Mutations in a nanobody against a MarR family regulator

The target is a DNA-binding MarR family transcriptional regulator from Actinomycetes.

Target sequence: MTEPGTGGPADPLGAPSDAAAEDEAFDELVHAPLRLRTCALLDQAHDVRFAVLQEVLGVSASVLSKHVSALGRAGYVTVGKHWADQRTRTTVRLTPAGRRAYRAHVAALRAIVGEG

Starting nanobody, numbered sequentially along the chain: EVQLVESGGGLVQPGGSLRLSCAASGFTFGLLDAIHWVRRAPGKGEELVARIIIFEGNTYYADSVKGRFTISADISKNTAYLQMNSLRVEDTAVYYCARVNYAGNDYSGGDPTVHWGQGTLVTVSS

Co-folded model of the target and the binder:
Amino acid sequence: MTEPGTGGPADPLGAPSDAAAEDEAFDELVHAPLRLRTCALLDQAHDVRFAVLQEVLGVSASVLSKHVSALGRAGYVTVGKHWADQRTRTTVRLTPAGRRAYRAHVAALRAIVGEG
Amino acid sequence: EVQLVESGGGLVQPGGSLRLSCAASGFTFGLLDAIHWVRRAPGKGEELVARIIIFEGNTYYADSVKGRFTISADISKNTAYLQMNSLRVEDTAVYYCARVNYAGNDYSGGDPTVHWGQGTLVTVSS
């Protein structure tokens, strides 16, 4: 028999199923300070105007746009355009995936830092 | 259900001070809540006097009141305040507080929800 013992010590079936991990998942993208604060605001709303996010967070449009774009590329937010008051208004909302990722991240943070 | 009750208005001489209160009930302040103080003088439109983003603490003041008025909030008491110092006759107006909530919905295009108080009269007169 020419094949050596095939069980390398690592169990190829060793990906554990952990039901607790399903509700807790640290997310590097969400963890950045401005992205975390952005998600927190969006989690309290159906959508939020971009200008309001700028004002509440105290950041420039260019800084906020970079963070919103990063969340958008991950599928965590969508950007909406609406006509109102003779101008286009830009809104941002969490997707279902983004809301799940944010809430899972918060749960992971609470486990790391302890209950608040 | 949502209610805002202003108090603290009255008659004061020029140079005097008043502190207005805006007590909220029927809701708890959230991250997207702001309190606006708006005044309406006789024969004039509404003027945004001051605004505070409750949890972040970011403030705005109209140029006409900068350095004289201070907006603040006590989240635990669900109450906002407007401290008015160095009052002038032109500050005479009915002062309203308004809760402005910036959470959008499918129908608003991002427009805020606004709830108004009943107003409190401030008269600055010799």
């Amino acid at each position: 028999m020419t094949e050596p013992g095939t069980g390398g010590p690592a169990d190829p079936l060793g990906a554990p199923s952990d039901a607790a991990a399903e509700d807790e998942a640290f997310d590097e993208l969400v963890h950045a300070p401005l992205r975390l604060r952005t998600c927190a605001l969006l989690d309290q709303a159906h959508d939020v105007r971009f200008a309001v996010l700028q004002e509440v967070l105290g950041v420039s449009a260019s800084v906020l746009s970079k963070h919103v774009s990063a969340l958008g590329r991950a599928g965590y937010v969508t950007v909406g355009k609406h006509w109102a008051d003779q101008r286009t208004r830009t809104t941002v909302r969490l997707t279902p995936a983004g809301r799940r990722a944010y809430r899972a991240h918060v749960a992971a943070l609470r486990a790391i830092v302890g209950e608040g | 259900e949502v209610q805002l009750v202003e108090s603290g208005g009255g008659l004061v001489q020029p140079g005097g001070s008043l502190r207005l209160s805006c007590a909220a009930s029927g809701f708890t302040f959230g991250l997207l809540d702001a309190i606006h103080w708006v005044r309406r003088a006789p024969g004039k439109g509404e003027e945004l006097v001051a605004r505070i983003i409750i949890f972040e603490g970011n403030t705005y003041y109209a140029d006409s009141v900068k350095g004289r008025f201070t907006i603040s909030a006590d989240i635990s008491k669900n109450t906002a305040y407007l401290q008015m110092n160095s009052l002038r006759v032109e500050d005479t107006a009915v002062y309203y507080c308004a809760r402005v909530n910036y959470a959008g919905n499918d129908y608003s295009g991002g427009d805020p929800t606004v709830h108004w108080g009943q107003g409190t009269l401030v008269t600055v007169s010799s």

Every structure and binding outcome here is computed rather than measured.

1. Does pairing p.Leu31Ile in CDR1 with p.Glu56Leu in CDR2 hurt the nanobody's binding? Yes, it is predicted to hurt. One mutation moves a hydrophobic branch nearer the backbone, and the other removes a negative charge. Neither this design nor the starting one can be placed reliably on the target, so contacts cannot explain the result. The starting design remains the running best.

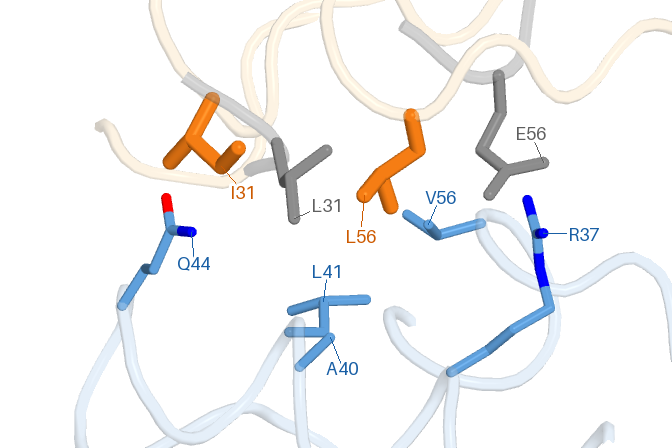
Binder mutations p.Leu31Ile and p.Glu56Leu, with old side chains gray, new ones orange, and target Arg37, Ala40, Leu41, Gln44 and Val56 blue. Each close-up shows one of several predicted models, with close polar atoms joined by dashes; the description keeps to bonds found in a majority of the models.

2. Does the p.Gly110Asp variant enhance binding to the target? No, it reduces predicted binding. Aspartate adds charge and restricts the backbone at a flexible point in CDR3, but with no dependable pose before or after, the cause is unclear. Gly110 stays.

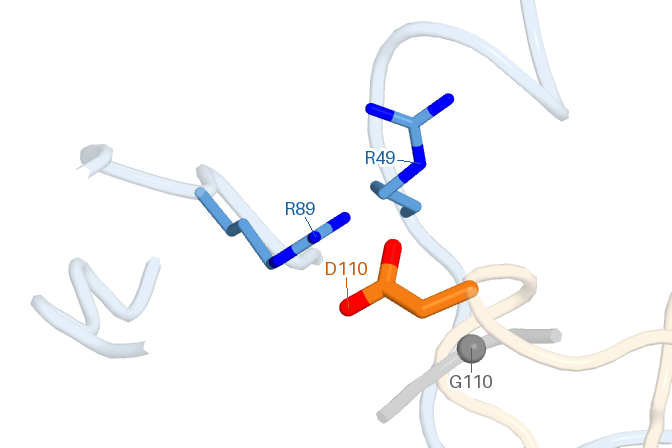
Binder p.Gly110Asp with target Arg49 and Arg89, the old binder overlaid on the new pose.

3. Is p.Gly109Leu predicted to strengthen or weaken binding? It is predicted to weaken it. This neighbouring CDR3 glycine gains a bulky hydrophobic side chain, yet the nanobody's placement remains too uncertain to assign it a partner. The mutation is dropped.

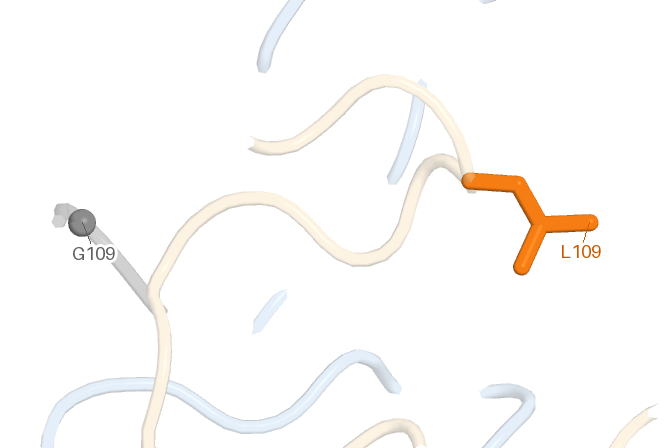
Binder p.Gly109Leu, the old binder overlaid on the new pose, with no target residue near enough to draw.

4. Is the p.Gly109Asp variant a stronger or weaker binder than the running best? Weaker, by prediction. Like leucine, a short acidic side chain here fails to settle the nanobody into a clear pose, leaving no contacts to interpret. The starting design is retained.

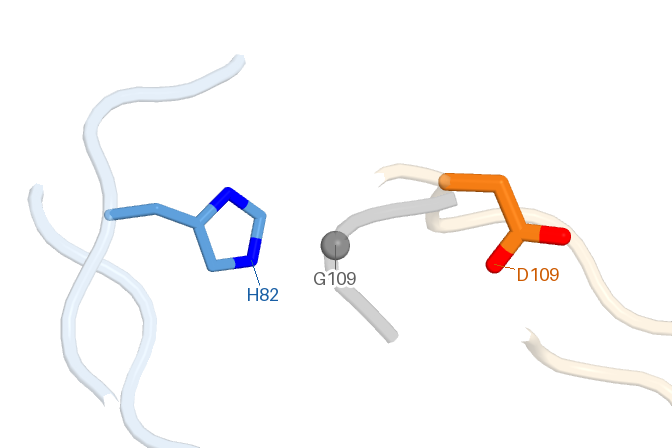
Binder p.Gly109Asp with target His82.

5. How would you characterise the impact of p.Tyr102Val on the bound state? The modelled bound state is destabilised. CDR3 trades an aromatic ring and its hydroxyl for a small branched side chain. That may leave less surface for packing, though neither pose is reliable enough to tell. Tyr102 stays.

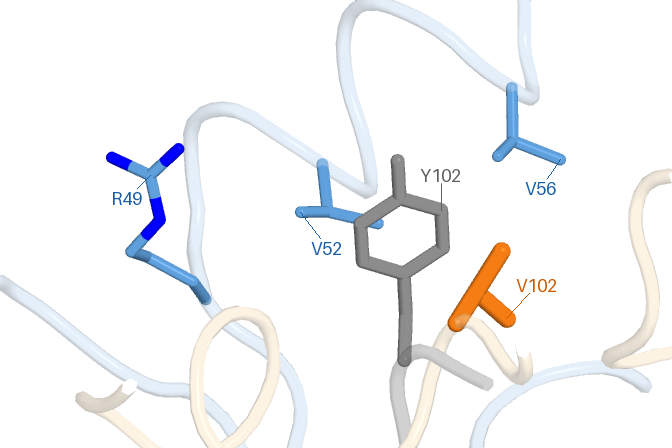
Binder p.Tyr102Val with target Arg49, Val52 and Val56.

6. Does combining p.Leu31Pro with p.Gly109Asp hurt binding? Yes, predicted binding suffers. Proline constrains CDR1 and removes a backbone hydrogen-bond donor, but the CDR3 aspartate is already unfavourable alone, so proline's share is unknown. The pose is still unresolved, and both mutations are discarded.

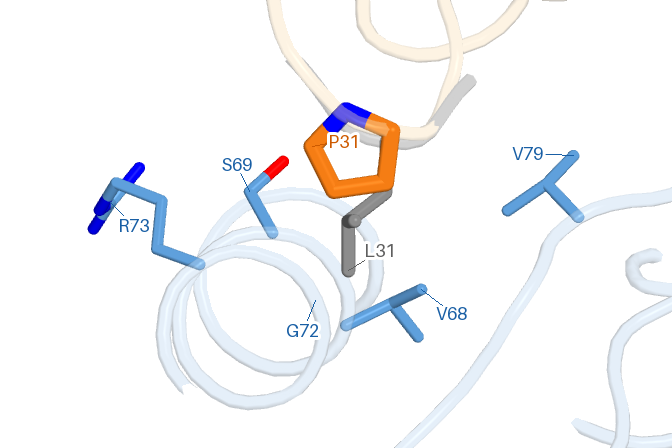
Binder p.Leu31Pro with target Val68, Ser69, Gly72, Arg73 and Val79, the old binder overlaid on the new pose.

7. Does the variant carrying p.Gly104Asn and p.Gly109Asp enhance binding? No, it is expected to reduce it. Both mutations replace flexible CDR3 glycines with polar residues, and the asparagine does not make the aspartate design a match for the running best. No trustworthy contacts show why, and the starting design stands.

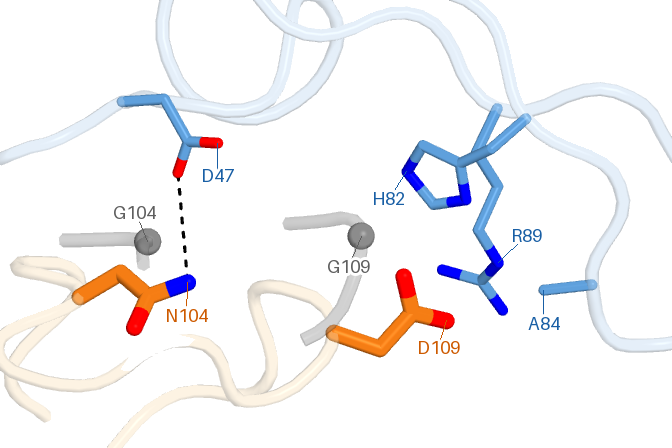
Binder p.Gly104Asn and p.Gly109Asp with target Asp47, His82, Ala84 and Arg89.

8. Are p.Asn58Arg and p.Tyr107Asp together predicted to strengthen or weaken binding? They are predicted to strengthen it, and a well-defined pose now emerges. In CDR2, the long Arg58 side chain hydrogen-bonds to the backbone of target Glu55 and rests against target Gly58, where a helix gives way to a loop. Backbone carbonyls near a helix end suit arginine's donor groups. Binder Asp107 in CDR3 has no lasting target contact, but it could act indirectly, so the credit belongs to the pair. This design becomes the running best.

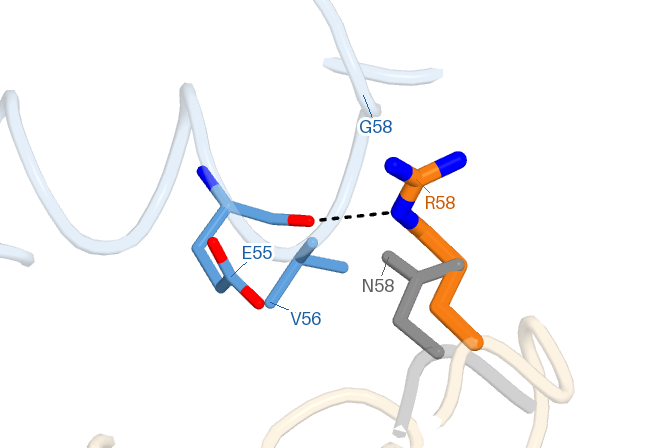
Binder p.Asn58Arg with target Glu55, Val56 and Gly58.

9. Is the p.Ser108Asp variant a stronger or weaker binder than the running best? It is computed to be weaker. Ser108 in CDR3 just grazes target Asp47, and with aspartate in its place the pose becomes uncertain. Repulsion between the neighbouring carboxylates is a plausible cause. Ser108 stays.

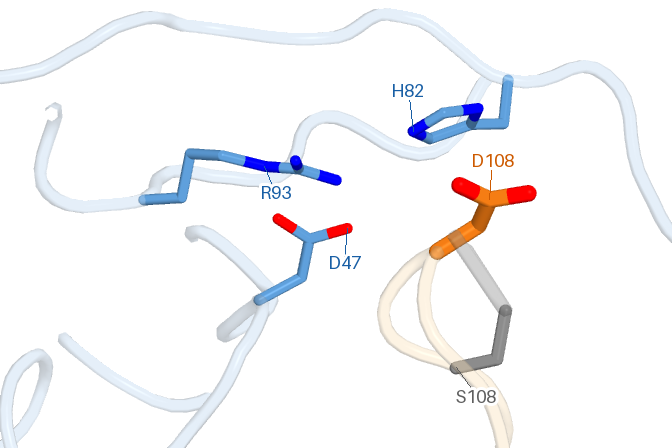
Binder p.Ser108Asp with target Asp47, His82 and Arg93.

10. How do p.Tyr102Asn and p.Asp107Glu together affect the bound state? It is predicted to be greatly destabilised. In the running best, binder Tyr102 lies against target Val52, while binder Asp107 has no steady partner. The variant loses its defined pose. A small polar amide is probably a poor substitute for a ring against valine, although the longer acid at 107 may also contribute. Neither mutation is kept.

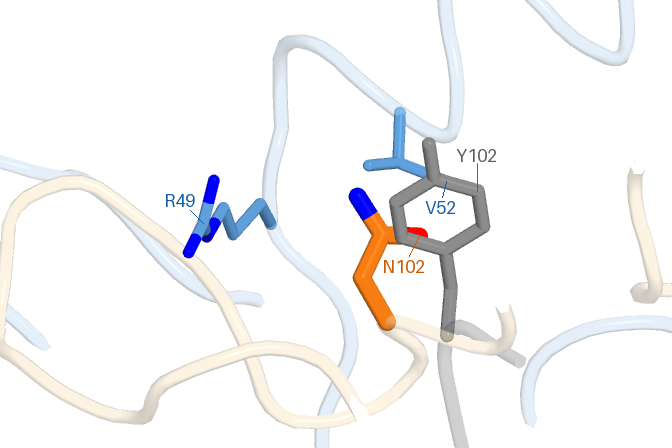
Binder p.Tyr102Asn with target Arg49 and Val52, the variant overlaid on the earlier pose.

11. Does p.Gly30Thr hurt binding? No, it is predicted to help. This CDR1 position only brushes target Gln44 before and after, so its own contacts do not explain the gain. Elsewhere, binder Phe55 settles against target Arg37, Leu41 and Val56. Binder Leu31 loses its packing with target Leu41 and its backbone hydrogen bond to Gln44, and binder Glu56 stops packing against target Val56. Threonine may restrict the loop and shift how the nanobody sits. It joins the running best.

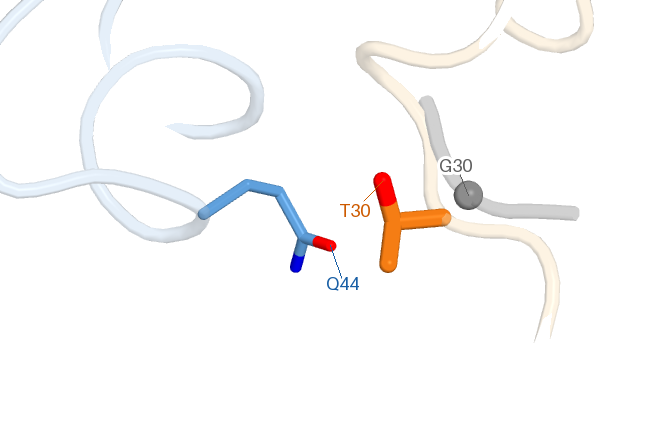
Binder p.Gly30Thr with target Gln44.

12. Does the variant with p.Phe55Tyr and p.Glu56Ser enhance binding? No, modelled binding is reduced. In CDR2, Phe55 nestles among target Arg37, Leu41, Val56 and Leu57, whereas Tyr55 holds no steady contact. Binder Glu56 forms a salt bridge with target Arg37, whereas Ser56 merely skims target Val56. Packing in CDR1 and backbone hydrogen bonding in CDR3 also shift. The added hydroxyl may suit this largely hydrophobic patch poorly, but its effect cannot be separated from the serine's. Both are dropped.

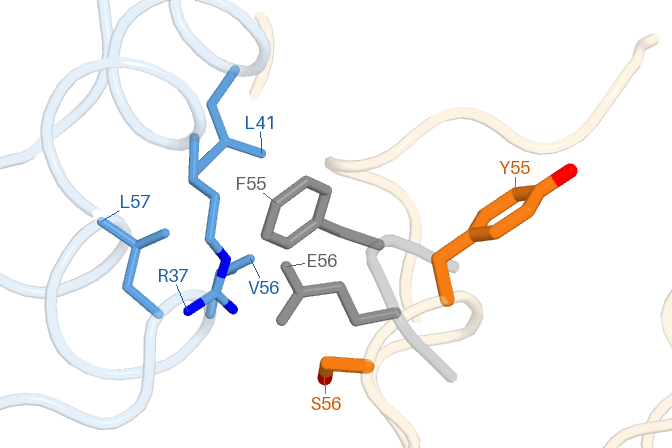
Binder p.Phe55Tyr and p.Glu56Ser with target Arg37, Leu41, Val56 and Leu57.

13. Is the combination of p.Glu56Asp and p.Tyr102Asp predicted to strengthen or weaken binding? It is predicted to weaken it sharply. Beforehand, binder Glu56 pairs with target Arg37 and binder Tyr102 covers target Val52. Afterwards there is no reliable pose. Putting a charge against valine is a likely cost, consistent with the other Tyr102 replacements, though shortening the acid at 56 could matter too. The running best is unchanged.

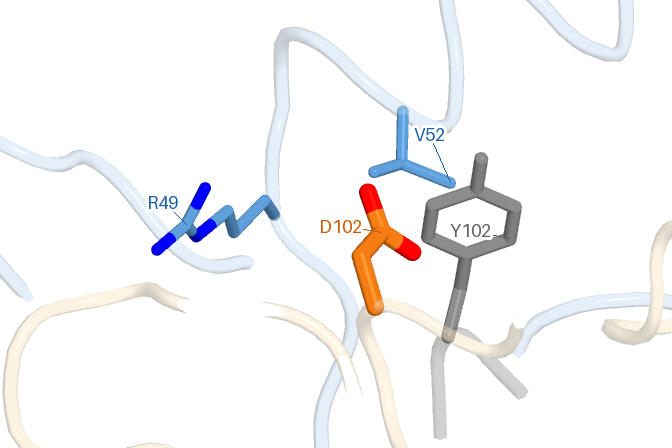
Binder p.Tyr102Asp with target Arg49 and Val52, the variant overlaid on the earlier pose.

14. Is the p.Ile53Trp variant a stronger or weaker binder than the running best? Stronger, in the prediction. Ile53 in CDR2 packs only against target Val56, while tryptophan spans Val52, Glu55 and Val56 along the same helix. Binder Phe55 gives up its packing with target Arg37, Leu41 and Val56, while binder Leu31 and Glu56 recover the contacts lost in design 11. The broad indole ring probably covers this helix face better, and Trp53 is carried forward.

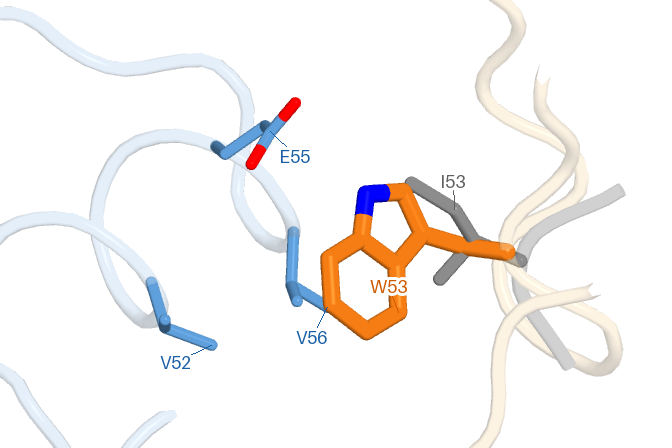
Binder p.Ile53Trp with target Val52, Glu55 and Val56.

15. How would you characterise the impact of p.Leu32Met with p.Glu56His on the bound state? The computed bound state is destabilised. Leu32 in CDR1 fits against target Leu41, Gln44, Ala45 and Val48, and methionine retains only Leu41 and Val48. At binder position 56, histidine loses the salt bridge to target Arg37, keeps Val56 and adds Leu41. Binder Arg58 trades a hydrogen bond to the backbone of target Leu57 for packing with Val56, and binder Ala103 gains a backbone hydrogen bond with target Asp47. Branched leucine may fill its site better than methionine, but neither mutation is tested alone. Neither is kept.

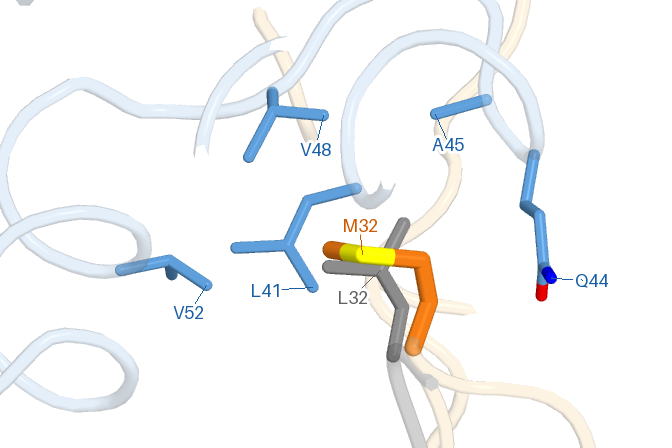
Binder p.Leu32Met with target Leu41, Gln44, Ala45, Val48 and Val52.

16. Does pairing p.Glu56Gln with p.Gly109Tyr hurt binding? No, it helps predicted binding. Binder Gln56 still leans on target Val56 but gives up the salt bridge to Arg37, which therefore appears dispensable. Binder Tyr109 keeps glycine's backbone hydrogen bond to target Arg89 and adds packing against His82 on a target strand. That aromatic contact may help, though neither mutation can take sole credit. Leucine and aspartate at 109 fare poorly in the starting design, so both side-chain type and background could matter. Both mutations are kept.

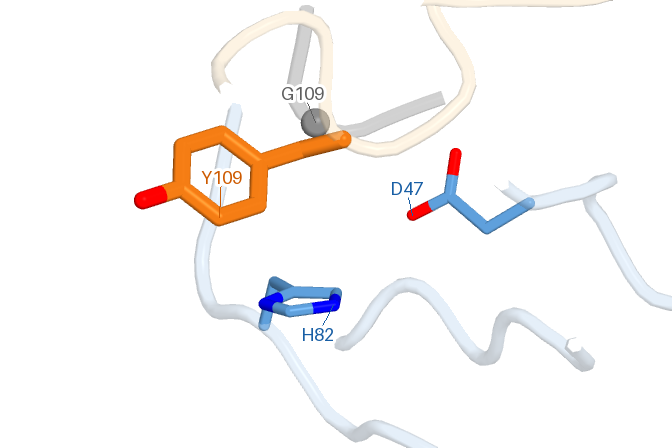
Binder p.Gly109Tyr with target Asp47 and His82.

Design 16 is the best overall, with far better predicted binding than the start and a confidently modelled interface. It carries p.Gly30Thr, p.Ile53Trp, p.Glu56Gln, p.Asn58Arg, p.Tyr107Asp and p.Gly109Tyr.

Final sequence: EVQLVESGGGLVQPGGSLRLSCAASGFTFTLLDAIHWVRRAPGKGEELVARIWIFQGRTYYADSVKGRFTISADISKNTAYLQMNSLRVEDTAVYYCARVNYAGNDDSYGDPTVHWGQGTLVTVSS

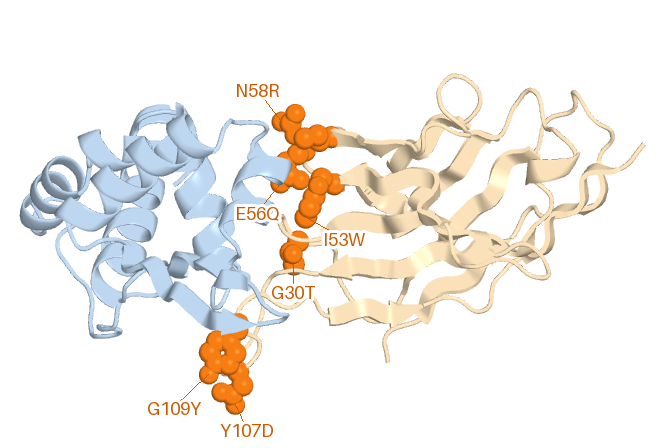
The whole final complex, with the target pale blue, the binder pale orange and side chains that differ from the start as orange spheres.

For this target, the predictions favour hydrophobic cover over its helices. Binder Leu31 and Leu32 share the patch formed by target Ala40, Leu41, Gln44, Ala45 and Val48, with threonine preferred to glycine at nearby binder position 30. Large aromatics at binder positions 53 and 102 cover target Val52, and binder Trp53 and Gln56 meet target Val56.

Around this core, they favour matched polar partners. Binder Arg51 forms a salt bridge with target Glu55, which also accepts a hydrogen bond from binder Trp53. Binder Arg58 bonds to the backbone of target Glu55, Val56 and Leu57, despite the like charge of target Arg37 nearby. In CDR3, Asp106 and the backbones of Ala103 and Asn105 hydrogen-bond with target His46. Binder Asp111 forms salt bridges with target Arg49 and Arg89, supported by the backbones of binder Gly110 and Tyr109, whose ring meets target His82.

The predictions argue against small or charged replacements for binder Tyr102, and against aspartate at 108 or, at least in the starting design, at 109 and 110. Methionine at 32 and tyrosine at 55 also look unpromising, although each is seen only alongside another mutation.